# A lysine, its helix and a minibinder for a DjlA-domain protein

A lysine stood near the start of a helix on the target, offering both a positive charge for acidic partners and a hydrocarbon stem for nonpolar ones. It belonged to the co-chaperone DjlA N-terminal domain-containing protein from Candidatus Marinimicrobia, against which a 79-residue minibinder was varied. Every structure and every effect on binding described here came from computation, and none was measured.

Target sequence: MLIKYERAEDAFLAVAWAIVVADRVGSALERNFMHADVKSIALFNDYTEEEYSNMVGAMYMKANQTFLDESGVLIDERVLEMIAAVNDCLNSEDCLEVYRMAVGIACVDELCKEEIELLALLQSGLNIGETDAIEAHKEFKYMI

Starting binder: SDEETLKELRQLKEEILDLILEFMKGEAEMSPEEAMELAEEIKEELKKMYEEASNEAIKALIKVIIAIIYILEVFLESL

Computed backbone of the complex, before any changes:
């Protein structure tokens, strides 16, 4: 496994990034969610806006080079490695929280097959139980 | 064979993804109630297959499909 996250912040931002790029477009609504609503998560409370923006920018640069093919499409094997690294970094409570965050980002605009499949891969790889997964999805209205 | 089972499971995954998108577009020919019944039946069959399977790739794919079915069911309940 070539991928390792040192901090929970890095794991959370990697998951957020993956959802944003899953449809190959990276909607403005999803980017705005990442900058405002992800930052509001307790894990990021003590960072200034500038510090958070620098963290997101650094993660974007590294993730784009690591996880995207030449066409800007997520590489399946790398996504699985990313999810395993997130699981290794986070305890079970944070795995649920990162999953809830991922659902929230995916639901800010129209879901696509790529986002649905990525959410399924996250649920499986982060060991999110049926009840918790259903509750996470019920908290968000799907944009139709 | 395991290869045939994997092919069938991948096809099932695509069909469930297509069904979700059809409901999201308002183009589904099946009622939400009919789709919920079908989703529950498929999920129960997949759980049985999971318990009986020894191939790790089959088990992993079944878990992914069940996760997709949860998403379908939540969406159907919102309609």
């Amino acid at each position: 496994m070539l991928i390792k996250y040192e901090r929970a912040e890095d794991a959370f931002l990697a998951v957020a990034w993956a959802i944003v790029v899953a449809d190959r477009v990276g909607s403005a609504l999803e980017r705005n969610f990442m900058h405002a609503d992800v930052k509001s998560i307790a894990l990021f409370n003590d960072y200034t806006e500038e510090e958070y923006s620098n963290m997101v920018g650094a993660m974007y640069m590294k993730a784009n080079q690591t996880f995207l093919d030449e066409s800007g499409v997520l590489i399946d094997e790398r996504v699985l490695e990313m999810i395993a690294a997130v699981n290794d970094c986070l305890n079970s409570e944070d795995c649920l929280e990162v999953y809830r965050m991922a659902v929230g980002i995916a639901c800010v605009d129209e879901l696509c097959k790529e986002e649905i499949e990525l959410l399924a891969l996250l649920q499986s790889g982060l060991n999110i139980g049926e009840t918790d997964a259903i509750e996470a999805h019920k908290e968000f209205k799907y944009m139709i | 064979s395991d290869e045939e089972t994997l092919k069938e499971l991948r096809q099932l995954k695509e069909e469930i993804l297509d069904l979700i998108l059809e409901f999201m577009k308002g183009e589904a020919e099946m009622s939400p109630e009919e789709a919920m019944e079908l989703a529950e039946e498929i999920k129960e069959e997949l759980k049985k297959m999971y318990e009986e399977a020894s191939n790790e790739a089959i088990k992993a794919l079944i878990k992914v499909i069940i996760a997709i079915i949860y998403i379908l069911e939540v969406f159907l309940e919102s309609l």

In the starting model, that lysine, K113, formed salt bridges with E14 and D18 on the binder's first helix, while binder L17 and L21 lay against it. The binder's third helix covered a broader target surface, running from I116 and A120 past H137 to Y142 and I144. Each mutant was built on, and compared with, the best design so far, called the baseline.

## 1. E14→R

The E14→R mutant scored far below the starting design. The glutamate on the binder's first helix had paired with target K113, and with arginine there the binder could not be placed reliably. Turning an attraction into a repulsion between positive charges was the likely cause. The change was discarded.

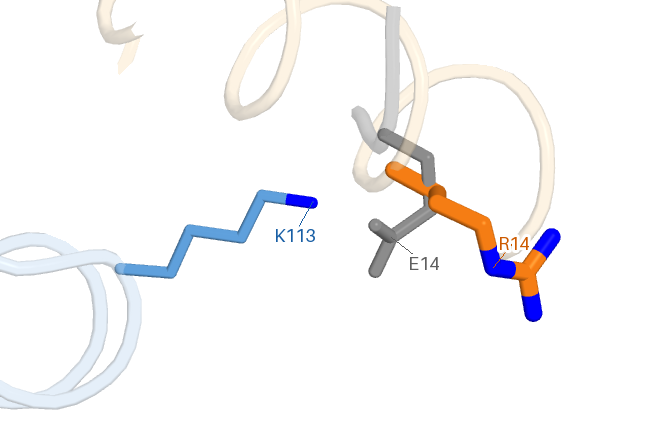
Binder E14→R beside target K113, with the old side chain in gray, the new one in orange and the target in blue. These views use one predicted model apiece and draw its polar contacts as dashes; some don't hold up in repeat predictions, and the text doesn't count them.

## 2. K13→Y

Changing the neighboring residue, K13→Y, brought a large predicted loss. Binder K13 had rested against target E117 and formed a salt bridge with it, whereas the mutant gave no trustworthy model of the complex. A neutral, rigid tyrosine presumably could not replace a flexible cation beside that carboxylate. The lysine stayed.

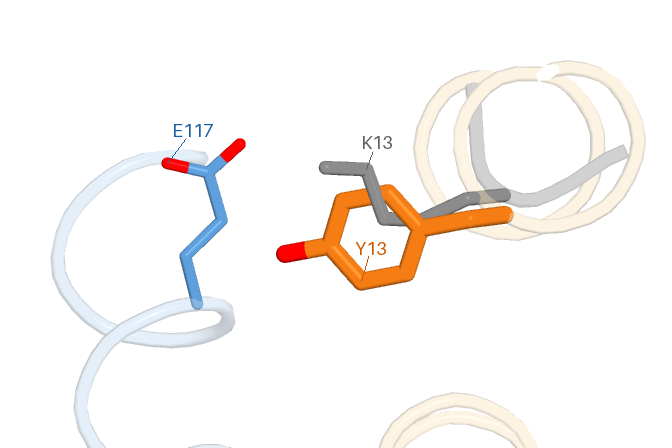
Binder K13→Y beside target E117.

## 3. V74→E and F75→Y

Together, V74→E and F75→Y were predicted to be very harmful. On the binder's third helix, V74 had nestled among target I134, H137 and K138, and F75 had leaned on target Y142 and I144.

The mutant's placement was too uncertain to reveal new contacts. Both changes put polar groups where nonpolar side chains had been, and such groups are costly to strip of water. Either could have been responsible, and neither was kept.

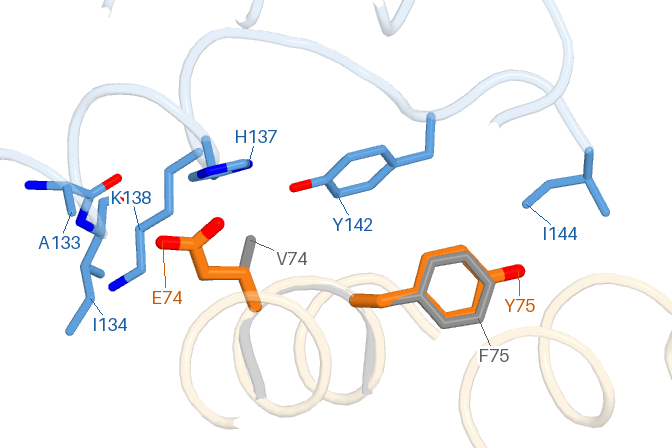
Binder V74→E and F75→Y, laid onto the earlier design's pose, with target I134, H137, K138, Y142 and I144.

## 4. K47→Y and V74→N

The mutant combining K47→Y with V74→N underperformed in silico. K47, on the binder's second helix, had only grazed target E130, and tyrosine found no lasting partner. N74 merely brushed target Q123, E130, I134 and H137. Binder A67 also lost its contact with target Q123, and binder E77 its salt bridge with target K138.

The loss of valine's close nonpolar fit seemed the likelier explanation, in keeping with the previous mutant, although neither isolated position 74. The starting design remained the baseline.

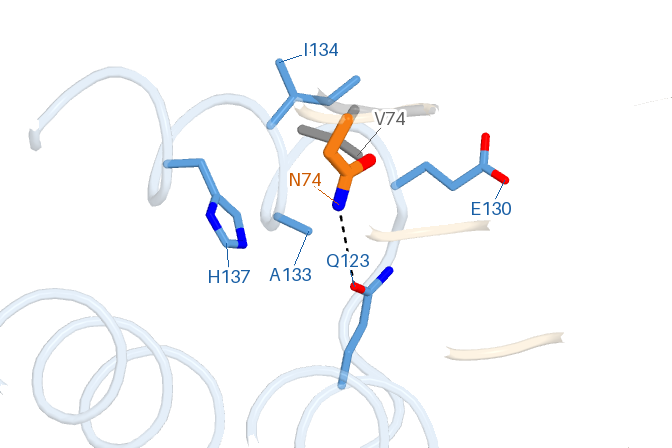
Binder V74→N, with the old binder laid onto the new pose, near target Q123, E130, I134 and H137.

## 5. K47→H and K63→N

Pairing K47→H with K63→N produced a predicted gain. Histidine gave up the faint contact between binder K47 and target E130. On the third helix, K63 had skimmed target S124 and N127, and asparagine skimmed only S124.

These marginal contacts did not explain the result, and the credit could not be divided between the changes. Both entered the new baseline.

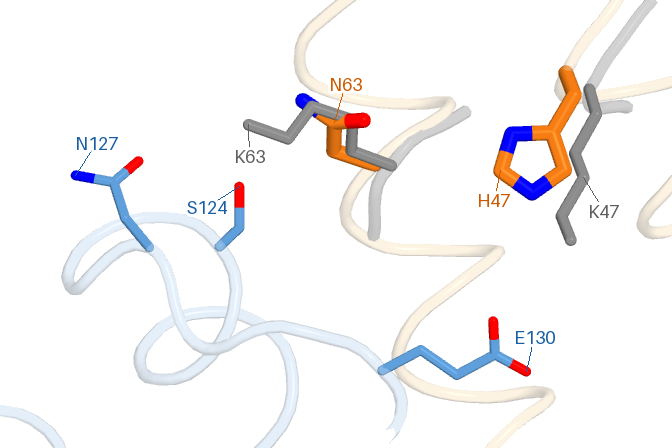
Binder K63→N and K47→H with target S124, N127 and E130.

## 6. E14→Q

The E14→Q change was expected to hurt binding. Glutamine has nearly the shape of glutamate but no charge, and the salt bridge with target K113 dwindled to a glancing contact. A hydrogen bond regained between binder Y70 and target E130 did not compensate.

Taken with E14→R, this suggested that the negative charge itself mattered: removing it was unfavorable, and reversing it much more so. E14 was retained.

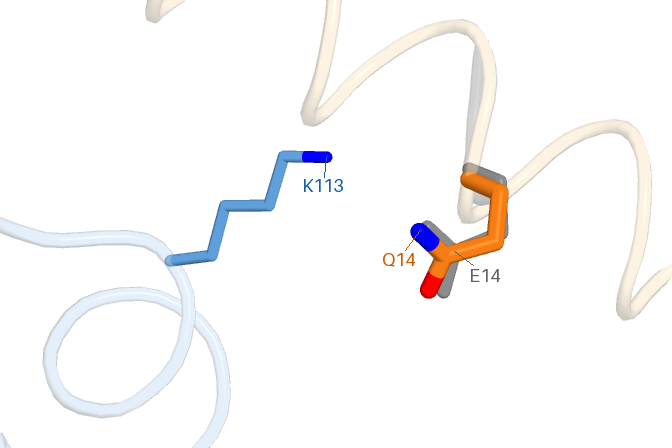
Binder E14→Q beside target K113.

## 7. A67→L

With A67→L, the design fell far below the baseline. The alanine's methyl group, on the third helix, had sat against target A120 and Q123, and the leucine mutant yielded no dependable arrangement of the partners. Facing alanines let helices approach closely, so the larger side chain probably lacked room. The change was dropped.

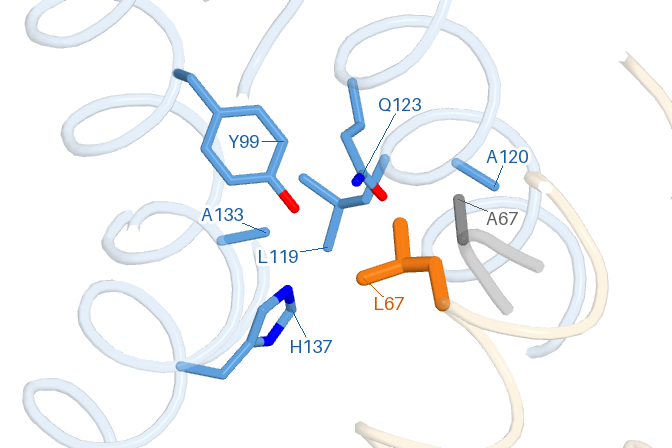
Binder A67→L among target Y99, L119, A120, Q123, A133 and H137.

## 8. M24→E

M24→E, near the end of the first helix, was predicted to be harmful. Methionine had lain against target L111. Glutamate instead hydrogen-bonded to the L111 backbone and pressed against target E110, bringing negative charges close together.

That repulsion plausibly outweighed both the backbone bond and a hydrogen bond gained between binder Y70 and target E130. The baseline was unchanged.

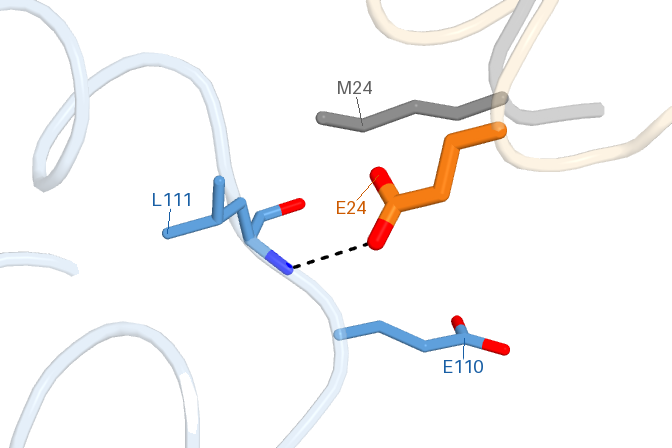
Binder M24→E beside target E110 and L111.

## 9. M24→Q

At the same position, M24→Q outperformed the baseline in silico. Like glutamate, glutamine exchanged methionine's contact with target L111 for a hydrogen bond to that residue's backbone, and it settled against target E110. Elsewhere, binder I71 lost contact with target I116.

The neutral amide apparently supplied a polar partner for this target loop without the penalty of like charges. Since glutamine and glutamate are so similar in shape, their opposite outcomes pointed to charge. Q24 was carried forward with H47 and N63.

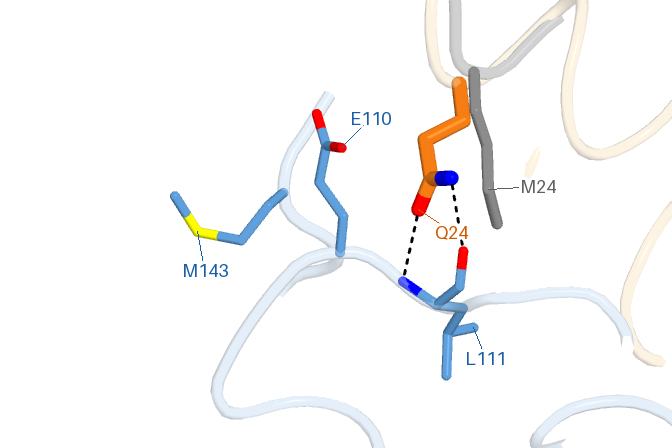
Binder M24→Q with target E110, L111 and M143.

## 10. L17→F

A large predicted loss followed L17→F. Leucine, on the first helix, had fitted against target K113 and I116, but with phenylalanine no convincing complex emerged. The broad, rigid ring may have been unable to adapt to the space beside the target helix, close to the salt bridges. The baseline kept L17.

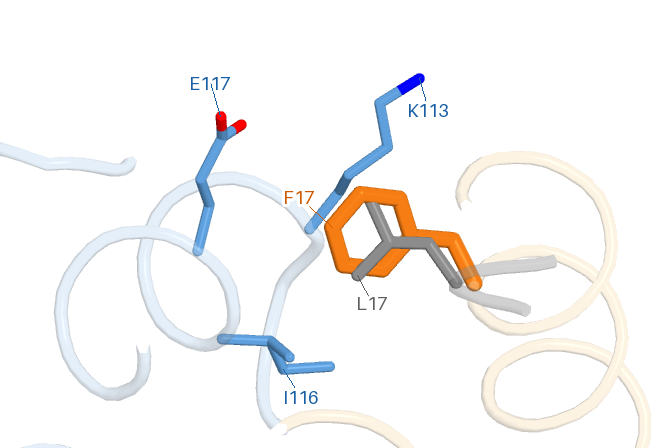
Binder L17→F with target K113, I116 and E117.

## 11. A67→I and I71→T

The double mutant A67→I and I71→T scored far below the baseline. I67 still met target A120 and Q123 and also reached S124. T71 only grazed target I116 and H137, where isoleucine had sat firmly against H137. Along the same helix, binder Y70, V74 and F75 lost contact with target Q123, H137 and Y142, respectively.

Extra bulk at 67 may have levered the helix away, consistent with A67→L, but the smaller, more polar residue at 71 could also have loosened it. Both changes were rejected.

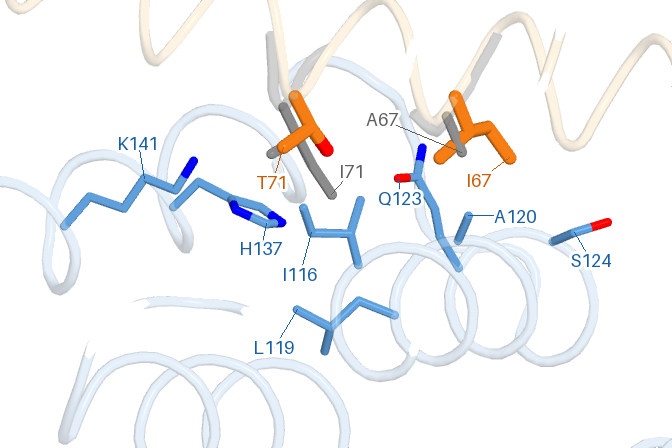
Binder A67→I and I71→T with target I116, A120, Q123, S124 and H137.

## 12. Y70→N

Y70→N was predicted to be helpful. In the baseline, this third-helix tyrosine had rested on target Q123 and E130. Asparagine hydrogen-bonded to E130 and fitted against both E130 and I134, while binder A67 lost its contact with target Q123.

A compact amide may have suited the carboxylate's surroundings better than a long aromatic side chain. The hydrogen bond alone was an incomplete explanation, because tyrosine had made one in some earlier models. N70 joined the baseline.

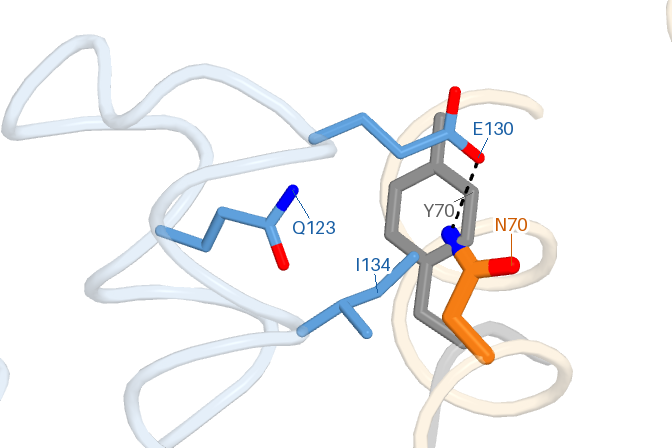
Binder Y70→N with target Q123, E130 and I134.

## 13. K7→R and H47→K

The K7→R and H47→K mutant scored about level with the baseline. Position 7, on the first helix, had no persistent target partner with either residue. The restored K47 brushed target E130, and binder K43 regained a salt bridge with E130 that the starting design had shown.

This hinted that histidine at 47 was dispensable, although the accompanying change prevented a clean test. Neither change was adopted.

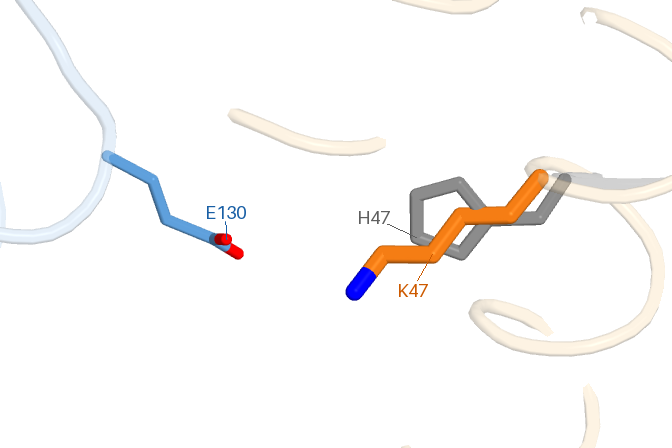
Binder H47→K near target E130.

## 14. L17→K

L17→K was predicted to be harmless, with no clear benefit. Leucine had contacted target K113, I116 and E117 in this baseline. Lysine still lay along K113 and I116 and formed a salt bridge with E117. Binder K13 also settled against E117, and binder K43 paired with target E130.

Lysine's flexible stem probably stood in for leucine, while the cost of partly burying a charge near target K113 may have offset the new pairing. L17 stayed.

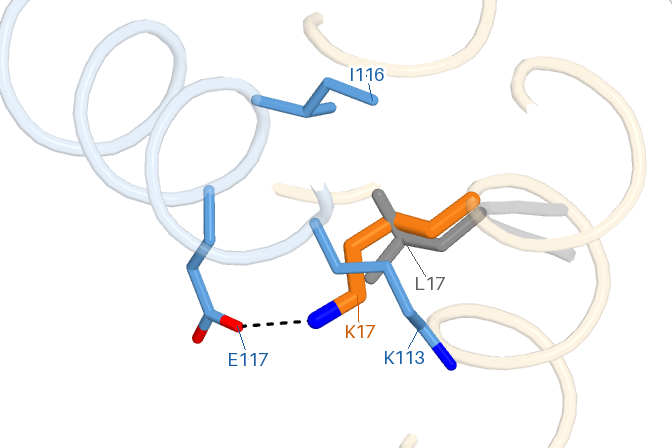
Binder L17→K with target K113, I116 and E117.

## 15. S78→R

Neither a gain nor a loss was predicted for S78→R. Serine, at the end of the third helix, had scarcely reached target Y142, whereas arginine hydrogen-bonded to the backbone of target K138 and F140. Target E117 gained close contact with binder K13 and lost it with binder L17.

Bonds at the rim compete with water and restrain a flexible side chain, which may have cancelled their value. The change was not kept.

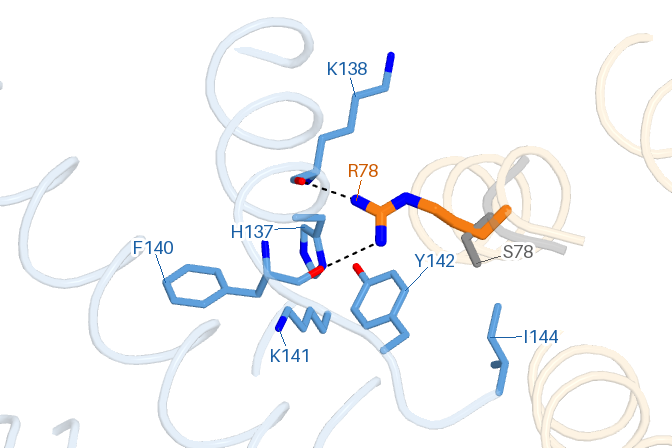
Binder S78→R with target K138, F140, Y142 and their neighbors.

## 16. I16→L

The I16→L mutant performed much like the baseline in silico. Neither isomer made a lasting target contact from this first-helix position, so a conservative exchange presumably disturbed little. The salt bridge between binder K43 and target E130 reappeared, again without evident benefit. The baseline retained I16.

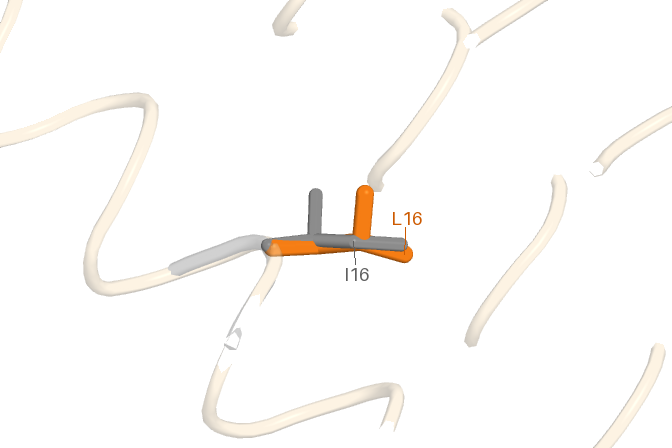
Binder I16→L, with no target residue near enough to be drawn.

## 17. L17→I and E52→K

Combining L17→I with E52→K was expected neither to help nor to hurt. Isoleucine preserved leucine's contacts with target K113, I116 and E117, while position 52, on the second helix, had no stable target partner before or after. Target K113 lost its salt bridge with binder D18 and its contact with binder L21, and binder K43 paired with target E130.

Position 17 thus appeared to accept another aliphatic side chain of similar size. Neither change was carried forward.

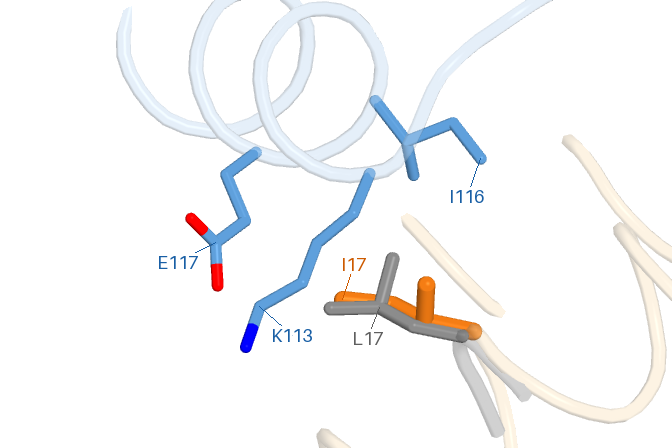
Binder L17→I with target K113, I116 and E117.

## The resulting design

The best design overall was mutant 12, which carried M24→Q, K47→H, K63→N and Y70→N. It scored far above the starting binder, and its interface was predicted with confidence.

Final binder: SDEETLKELRQLKEEILDLILEFQKGEAEMSPEEAMELAEEIKEELHKMYEEASNEAIKALINVIIAIINILEVFLESL

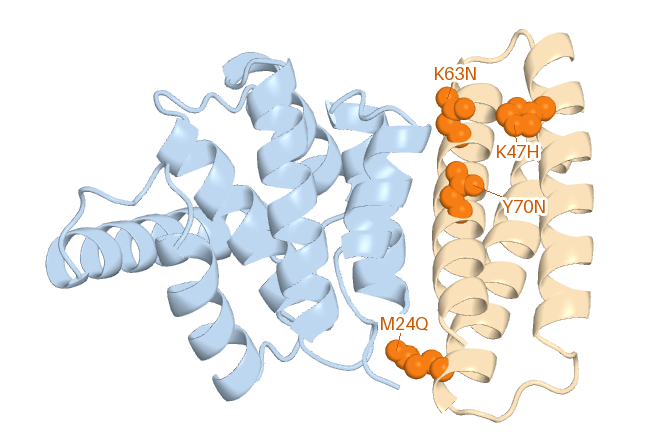
The whole final complex, with the target in pale blue, the binder in pale orange and the side chains that differ from the start as orange spheres.

## What this target wanted from a binder

On the first helix, the predictions favored complementary charges: glutamate at 14 for target K113 and lysine at 13 for target E117. Binder D18 and L21 also engaged K113, though one mutant lost those contacts without a net penalty. Position 17 suited a nonaromatic side chain able to lie against target K113 and I116, with leucine, isoleucine and lysine all tolerated. At 24, a neutral amide that bonded to the target's L111 backbone was preferred.

On the third helix, they favored a small alanine at 67 opposite target A120, and asparagine at 70 for target E130. Nonpolar residues at 71, 74 and 75 covered target H137, K138, Y142 and I144, although these positions were varied only in double mutants. Binder I20 and I68 against target I116, and binder E77 paired with target K138, completed the modelled interface but were never changed.

The predictions argued against neutralizing or reversing the charge at 14, tyrosine at 13, phenylalanine at 17, an acid at 24 and added bulk at 67, and less directly against polar replacements at 71, 74 and 75. Extra polar contacts at the rim, from binder K43 or an arginine at 78, brought no clear predicted gain.